# Side-chain substitutions in a minibinder for a bacterial oxidoreductase

Target, a bacterial pyridine nucleotide-disulfide oxidoreductase sequence: MHDVFDYDCVIVGGGPAGIGMASVLQDLGMPRFTVLERSEVGATFLAWPEEMRLITPSFTSNAYGMMDLNAVALNTSPAYTLGTEHPTGLEYAKYLQVVSYYKKLPVQTGVDVSEVIPEENGFRVVTSNGQLWTRQICMRSTG

Starting minibinder, 88 residues: GKPLFDIDILSVDKKNNVLVFKVEVYDEDYIVYEMTFYFRYDDDDEELDVDDFKDEIKKKAKDFSDYSPEEFFFAILKLFAKLFKKFN

Co-folded model of the target and the binder:
């Protein structure tokens, strides 16, 4: 057993929660973290019916430095990026991908996490690409 | 109405200092955001008290009571990201 970790934090899922957490960790200066996403960033939103849109409008201001109400990261705006106040699922997935790319968030797609096993100094994470070790981990619940 | 969010303690392993909890943020009756945190805390002289942990988060959440569900969730993520960084 190694006492050396591959990551300080692993985030499972590349949806709004995962991308938001990654953005916050990067802003706080977390040394080594990654997002593990089984398909592509925003996959849940890519499955939306074409006519479906986010109800909360995107504006270019909010109280805490988020540029609009649907943003997942400081100083970003779906309204600015997409040119719409009510993005579709496809548009919102594009926003998440643009945020990930522009902020250079460490996202690994095509990685499916099947187990999280507590160990002496952290967690062993079993993925479709093998095992890795991390100090902390968070994930979107599949319900 | 309904609470804006909920914290559900899924497990506590005091031997390994692991707290597993799920945060759910609601818009009316729908869960719009959720994340499960596997939090490993230090085992020095301070032991994590689950009830105090929940109460502290609820106190901080009052500062976000006027936020949209998205803003609220981001504020909550920031709280837990700071916690993760502190105990890294």
């Amino acid at each position: 057993m190694h006492d050396v970790f591959d990551y300080d934090c692993v985030i499972v899922g590349g949806g709004p929660a995962g991308i938001g957490m990654a953005s916050v960790l990067q802003d706080l200066g977390m040394p080594r973290f990654t997002v593990l996403e089984r398909s592509e960033v925003g996959a849940t939103f890519l499955a939306w019916p074409e006519e479906m849109r986010l109800i909360t409008p995107s504006f270019t201001s909010n109280a805490y430095g988020m540029m609009d109400l649907n943003a997942v990261a400081l100083n970003t705006s779906p309204a600015y990026t997409l040119g719409t106040e009510h993005p579709t699922g496809l548009e919102y997935a594009k926003y998440l991908q643009v945020v990930s790319y522009y902020k250079k968030l460490p996202v690994q797609t095509g990685v499916d996490v099947s187990e999280v096993i507590p160990e002496e100094n952290g967690f062993r994470v079993v993925t479709s690409n093998g095992q890795l070790w991390t100090r902390q981990i968070c994930m979107r619940s599949t319900g | 109405g309904k609470p804006l969010f909920d914290i559900d303690i899924l497990s506590v392993d005091k031997k390994n200092n692991v707290l597993v909890f799920k945060v759910e943020v609601y818009d009316e009756d729908y869960i719009v955001y959720e994340m499960t945190f596997y939090f490993r805390y230090d085992d020095d002289d301070e032991e994590l008290d689950v009830d105090d942990f929940k109460d502290e988060i609820k106190k901080k959440a009052k500062d976000f009571s006027d936020y949209s569900p998205e803003e609220f969730f981001f504020a909550i993520l920031k709280l837990f990201a700071k916690l993760f960084k502190k105990f890294n």

The site combines a target strand around Gln136 to Met139 with a largely nonpolar helix face running from Ala17 to Leu28. The binder's third strand pairs with that strand, while its second helix lies against the target's helix and nearby loops.

All structures and effects on binding here are computed, not measured. Each variant is built on and compared with the reference, the best design up to that point. Substitutions are always in the binder.

## 1. Positions 74, 77 and 85

Q: How would Phe74 to Met, Leu77 to Pro and Lys85 to Glu change engagement with the target?

A: They are predicted to weaken it greatly, and no reliable arrangement of the complex emerges. In the reference, Phe74 touches the target's Val24, Met66, Val72 and Leu74, Leu77 covers its Gly20 and Met21, and Lys85 hydrogen-bonds to its Leu28 backbone. All belong to the second helix, where proline, lacking a backbone NH, is a plausible but unproven culprit.

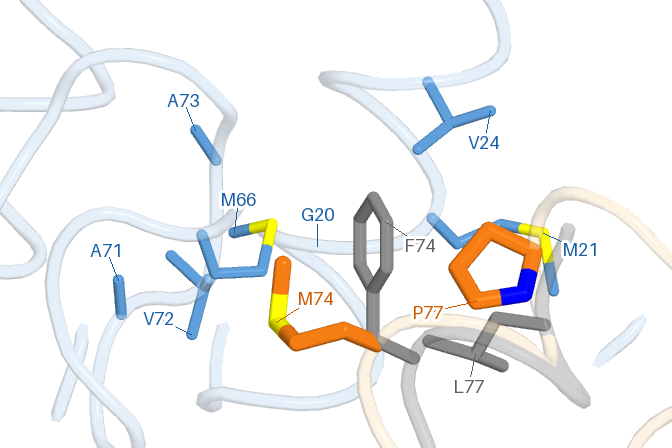
Phe74 to Met and Leu77 to Pro near the target's Gly20, Met21 and Val24, with old side chains gray, new ones orange and target residues blue. Throughout, dashed lines are the polar contacts of just the one model drawn; only those that persist from model to model count as bonds in the text.

## 2. Positions 70, 74 and 78

Q: Should Glu70 to Gly, Phe74 to Ile and Lys78 to Arg go into an affinity-maturation round?

A: Yes, together they are predicted to boost binding. Gly70 gives up the glutamate's hydrogen bond to target Thr56, which the binder's Asp27 now engages. Ile74 keeps only target Val72, while Arg78 reaches target Leu28 as well as Val24. Smaller side chains may let this helix settle more comfortably, though no substitution can be credited alone. This variant becomes the reference.

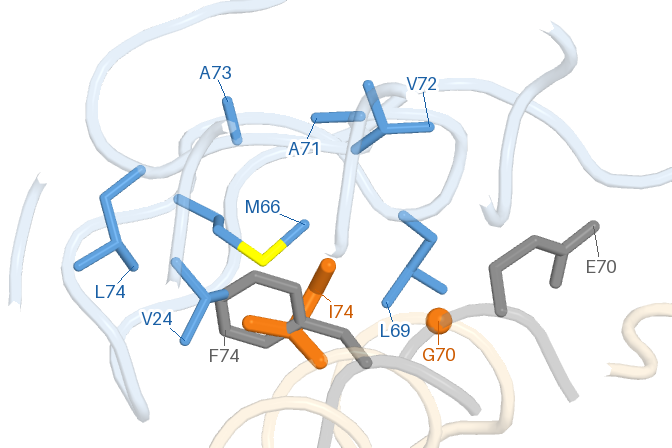
Phe74 to Ile and Glu70 to Gly beside the target's Val24, Met66, Leu69 and Val72.

## 3. Positions 33, 37 and 84

Q: Assuming a variant with Tyr33 to Asp, Phe37 to Tyr and Phe84 to Met were built, would it beat the reference?

A: Probably not; it is predicted to fall short. Asp33 gains a salt bridge to target Arg140 and a hydrogen bond to the target's Ala17 backbone, but the binder shifts. Tyr37 loses target Met21, and Met84 retains only Gln136 from a pocket also lined by Cys9, Met21, Ile137 and Cys138. The new polar contacts apparently cannot make up for the lost nonpolar packing.

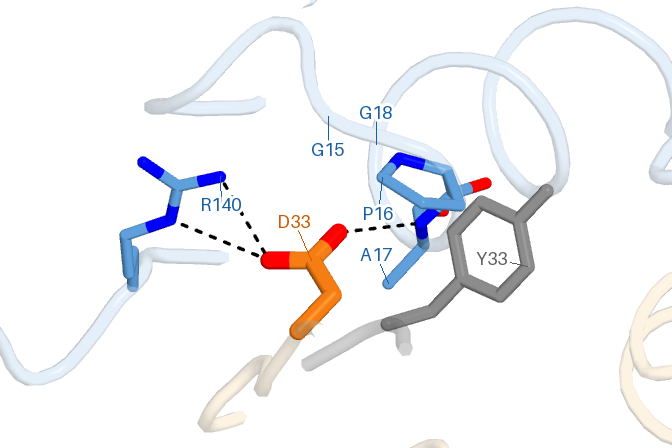
Tyr33 to Asp near the target's Pro16, Ala17 and Arg140, with the old binder laid onto the new pose.

## 4. Positions 37, 64 and 73

Q: Would Phe37 to Val, Phe64 to Tyr and Phe73 to Ile disrupt binding?

A: Yes, severe disruption is predicted, leaving the binder's placement uncertain. In the reference, Phe37 rests against target Met21 and Cys138, Phe73 touches target Ala17, and Phe64 has no consistent partner on the target. Shrinking positions 37 and 73 together could leave gaps in the nonpolar face.

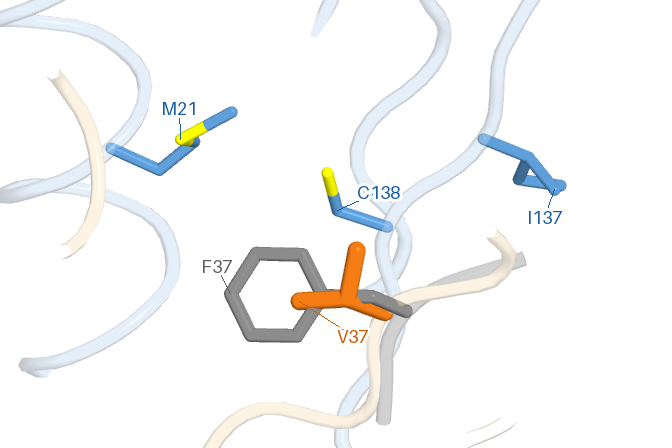
Phe37 to Val beside the target's Met21, Ile137 and Cys138.

## 5. Positions 36, 84 and 85

Q: What do Thr36 to Met, Phe84 to Met and Lys85 to His mean for complex formation?

A: It is predicted to be strongly disfavoured. Met36 keeps the backbone pairing with target Met139 but has no hydroxyl to bond with Ser141. Met84 loses target Met21 and Ile137, and the shorter His85 drops the hydrogen bond to target Leu28. The binder's Ala81 also loses its contacts, suggesting that this end of the helix loosens.

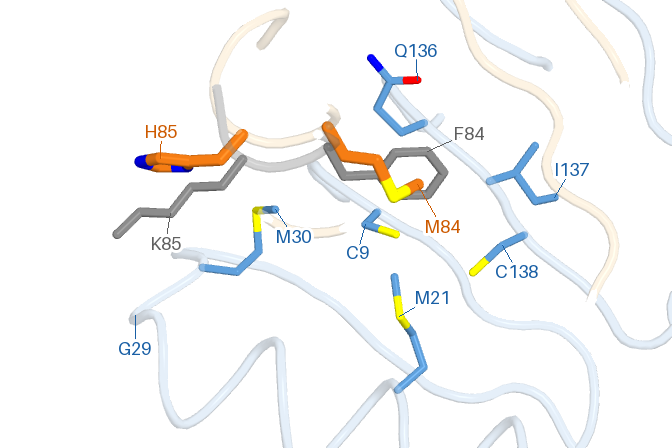
Phe84 to Met and Lys85 to His near the target's Cys9, Met21, Met30 and Gln136.

## 6. Positions 40, 84 and 85

Q: How would Arg40 to Lys, Phe84 to Leu and Lys85 to Met alter engagement?

A: Predicted engagement is about unchanged. Lys40, still long and positive, preserves the hydrogen bonds to the target's Glu119 and Glu120 backbone. Leu84 reaches only target Gln136. Met85 loses the hydrogen bond to target Leu28 but lies against both Leu28 and Met30, which may offset the smaller residue at 84. The reference stays.

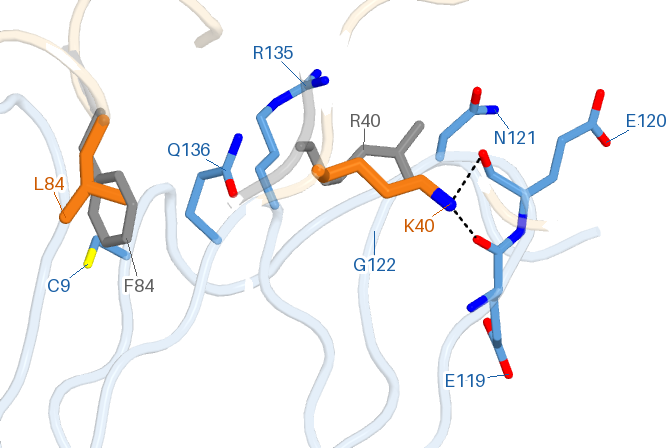
Arg40 to Lys and Phe84 to Leu near the target's Cys9, Glu119, Glu120 and Gln136.

## 7. Positions 38, 64 and 73

Q: Are Tyr38 to Trp, Phe64 to Met and Phe73 to Ile worth taking into affinity maturation?

A: No, they are expected to undermine binding. Trp38 keeps the backbone pairing with target Ile137 but, despite its size, loses Val116. Ile73 no longer reaches target Ala17, and position 64 still makes no lasting contact. The binder's Phe37 also loses target Met21, so thinner nonpolar packing may be responsible.

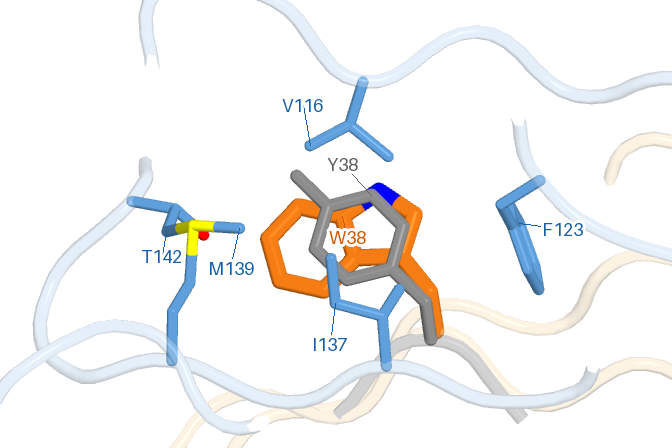
Tyr38 to Trp among the target's Val116, Phe123, Ile137 and Met139.

## 8. Positions 38, 75 and 84

Q: Would a variant carrying Tyr38 to Trp, Ala75 to Val and Phe84 to Leu outperform the reference?

A: Probably not; its predicted binding falls far short. Trp38 this time keeps all of tyrosine's partners, and position 75 remains off the interface. Leu84 again touches only target Gln136, while the binder's Arg78 loses target Leu28 and its Ala81 loses Met21. Since variant 6 tolerates Leu84, that substitution alone is an incomplete explanation.

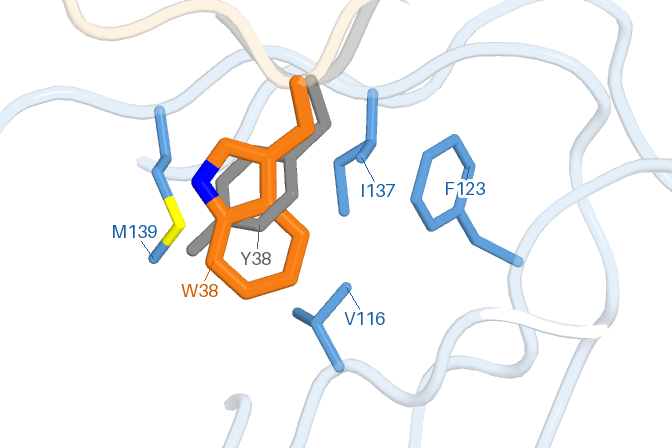
Tyr38 to Trp with the target's Val116, Phe123, Ile137 and Met139.

## 9. Position 81

Q: Would Ala81 to Phe disrupt binding?

A: Yes, the prediction is a large loss, with no dependable model of the complex. Alanine's methyl group sits against target Met21 and Leu25, where the helices meet. An aromatic ring probably has no room there. Because it comes alone, this substitution accounts for the result.

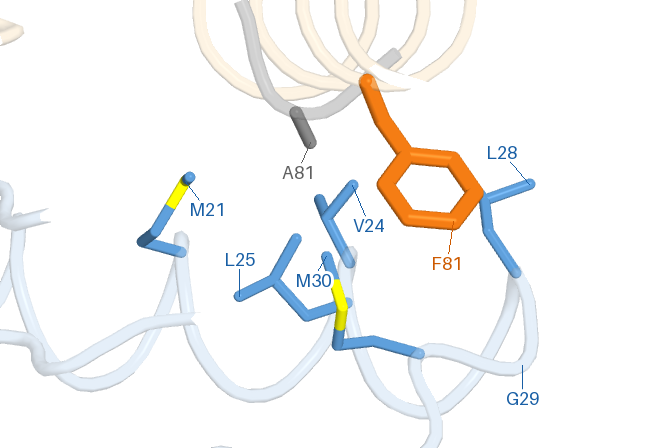
Ala81 to Phe facing the target's Met21, Val24, Leu25 and Leu28.

## 10. Position 39

Q: What is the outlook for complex formation with Phe39 to Leu?

A: Complex formation is predicted to be favoured. Either side chain merely grazes target Gln136, and the binder actually loses hydrogen bonds from Thr36 to target Ser141 and from Arg40 to the target's Glu119 and Glu120 backbone. The contacts do not explain the gain, though leucine might fit better within the binder itself. This variant becomes the reference, carrying Leu39 with Gly70, Ile74 and Arg78.

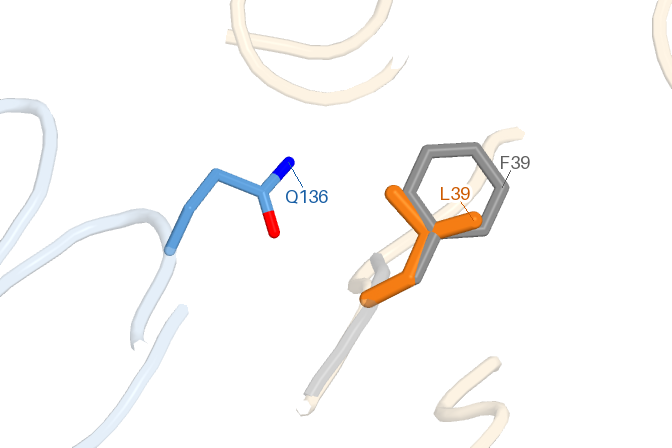
Phe39 to Leu beside the target's Gln136.

## 11. Position 31

Q: How would Ile31 to Met change the binder's hold on the target?

A: It is predicted to leave it essentially unchanged. Neither residue makes a persistent target contact from this loop, so the swap of one nonpolar side chain for another seems to matter little. Ile31 stays.

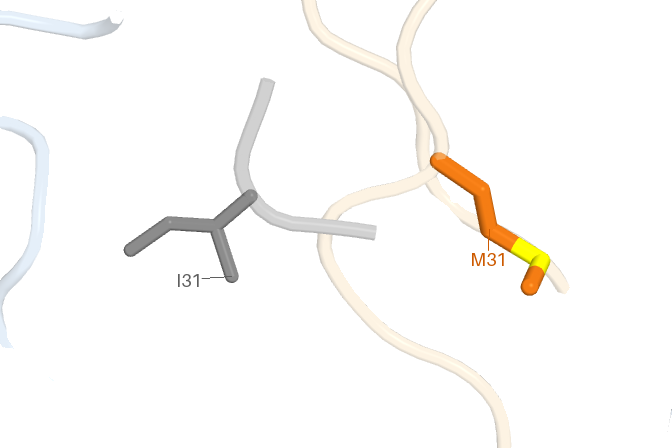
Ile31 to Met, with the old binder laid onto the new pose and no target residue close enough to draw.

## 12. Position 27

Q: Should the binder's Asp27 to Gln go into an affinity-maturation round?

A: It is optional, since predicted binding is about the same. The longer, neutral glutamine loses the hydrogen bond to target Thr56, while the binder's Arg40 trades a backbone partner, target Asn121, for Glu119. The Thr56 bond appears dispensable here, but the reference keeps Asp27.

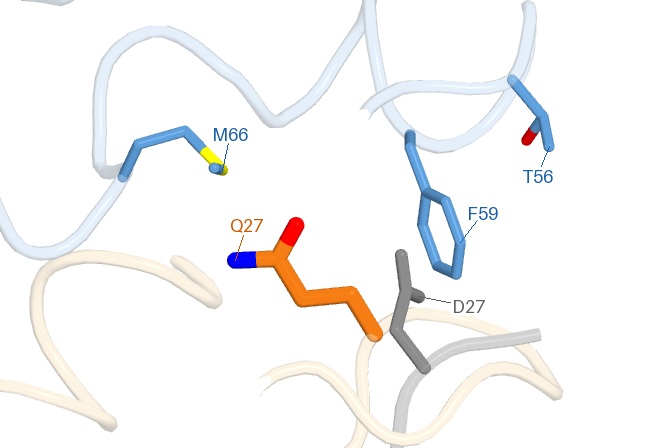
Asp27 to Gln near the target's Thr56, Phe59 and Met66.

## 13. Positions 36, 39 and 40

Q: If built, would a variant with Thr36 to Ile, Leu39 to Val and Arg40 to Lys beat the reference?

A: Probably not; weaker binding is predicted. Ile36 keeps the pairing with target Met139, and Val39 still just brushes Gln136. Lys40 bonds to the target's Glu119 and Glu120 backbone instead of Asn121, without arginine's close approach to the like-charged Arg135. These changes look harmless, and the binder's Asn88 losing target Asp8 is at best a partial explanation.

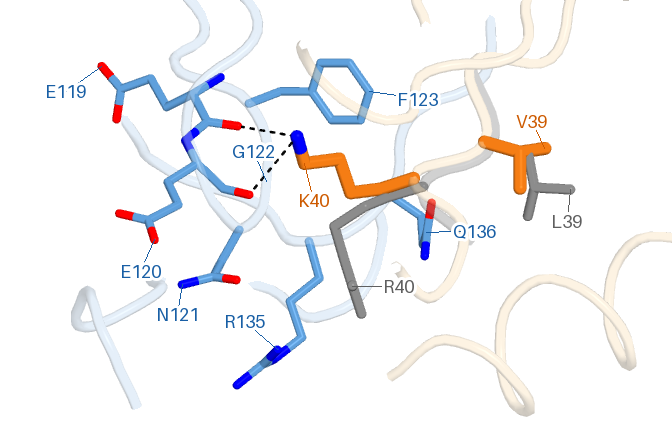
Arg40 to Lys and Leu39 to Val near the target's Glu119, Glu120, Arg135 and Gln136.

## 14. Positions 34, 81 and 82

Q: Would Glu34 to Tyr, Ala81 to Ile and Lys82 to Tyr disturb binding?

A: Yes, they are predicted to disrupt it badly, and the binder finds no trustworthy position. In the reference, Glu34 only skims the target, Lys82 touches its Leu28, and Ala81 nestles against its Met21 and Leu25. Given variant 9, crowding by the branched Ile81 is a likely contributor, although the tyrosines may share the blame.

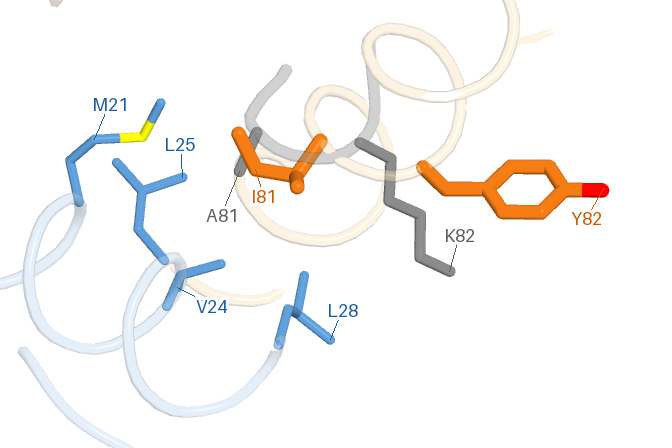
Ala81 to Ile and Lys82 to Tyr facing the target's Met21, Val24, Leu25 and Leu28.

## 15. Positions 17, 40 and 84

Q: How should Asn17 to Arg, Arg40 to Lys and Phe84 to Leu affect complex formation?

A: It is predicted to be disfavoured. Arg17 makes a new hydrogen bond to the target's Glu120 backbone, and Lys40 bonds to the same loop. Leu84, however, again keeps only target Gln136, and the binder's Ala81 loses target Met21. Without the Met85 of variant 6, that lost packing may go uncompensated.

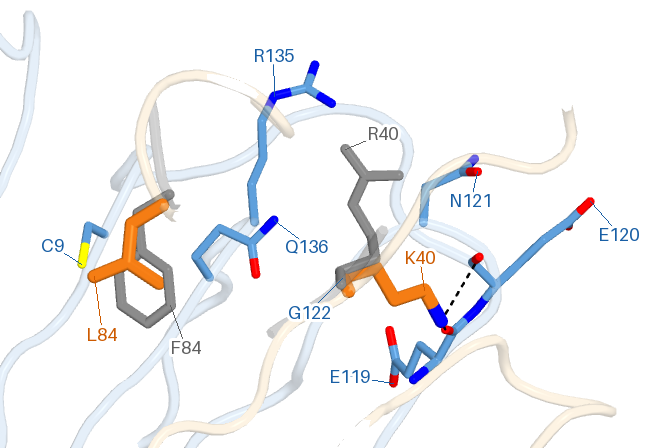
Arg40 to Lys and Phe84 to Leu beside the target's Cys9, Glu120, Asn121 and Gln136.

## 16. Position 24

Q: How would Glu24 to Lys change engagement with the target?

A: No appreciable change is predicted. This position in the binder's second strand has no regular target contact with either residue, which probably explains why reversing its charge is tolerated. Glu24 stays.

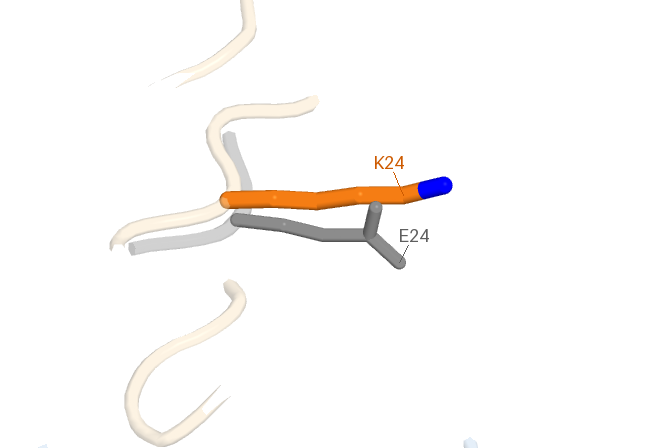
Glu24 to Lys, with no target residue near enough to be drawn.

## 17. Positions 29, 81 and 85

Q: Do Asp29 to Leu, Ala81 to Asp and Lys85 to Arg belong in an affinity-maturation round?

A: No, they are expected to undermine binding severely. The binder shifts, Leu29 loses target Ile55, and Arg85 keeps none of lysine's contacts. Asp81 touches target Leu28 instead of Met21 and Leu25. Burying a carboxylate against those nonpolar residues would be costly and may drive the shift.

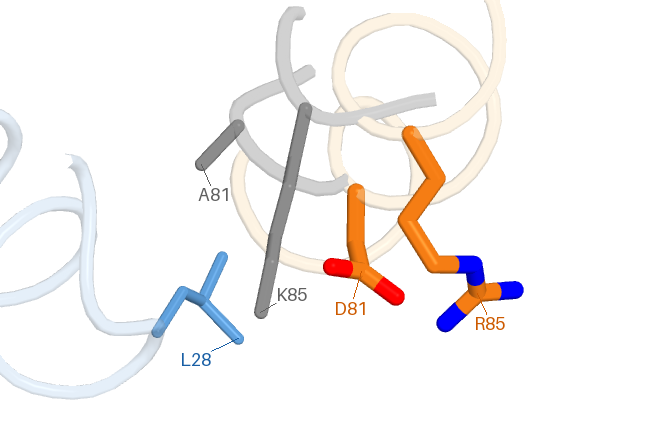
Ala81 to Asp and Lys85 to Arg near the target's Leu28, with the old binder laid onto the new pose.

## What the target wants from a binder

The best design is variant 10, which carries Phe39 to Leu, Glu70 to Gly, Phe74 to Ile and Lys78 to Arg. Its interface is confidently modelled, and its predicted binding is far better than that of the starting design.

Final sequence: GKPLFDIDILSVDKKNNVLVFKVEVYDEDYIVYEMTFYLRYDDDDEELDVDDFKDEIKKKAKDFSDYSPGEFFIAILRLFAKLFKKFN

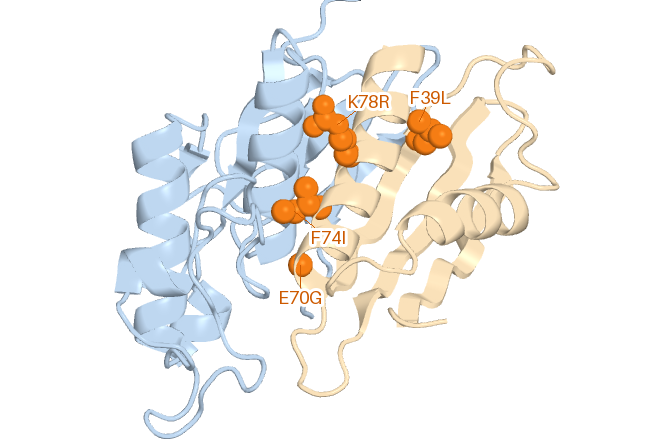
The whole final complex, with the target pale blue, the binder pale orange and side chains that differ from the start as orange spheres.

The predictions favour a strand paired to the target's Ile137 and Met139 through the backbone of binder residues 38 and 36, beside a close-fitting nonpolar face. The binder's Met35, Phe37, Leu77, Ala81 and Phe84 surround target Met21. Position 81 appears to need a very small, nonpolar side chain. Phenylalanine fills the pocket at 84 more fully than leucine or methionine, and the aromatic Phe37, Tyr38 and Phe73 look worth keeping, though none of these is tested alone.

Leucine is favoured over phenylalanine at 39, and Gly70, Ile74 and Arg78 are favoured as a set. At the rim, long side chains suit position 40, against the target's loop around Asn121, and position 85, against its Leu28 and Met30. Binder positions 24, 27 and 31 tolerate the substitutions tried.

The predictions argue against bulk or charge at 81, proline within the contact helix, and giving up nonpolar packing in exchange for polar contacts at the edge.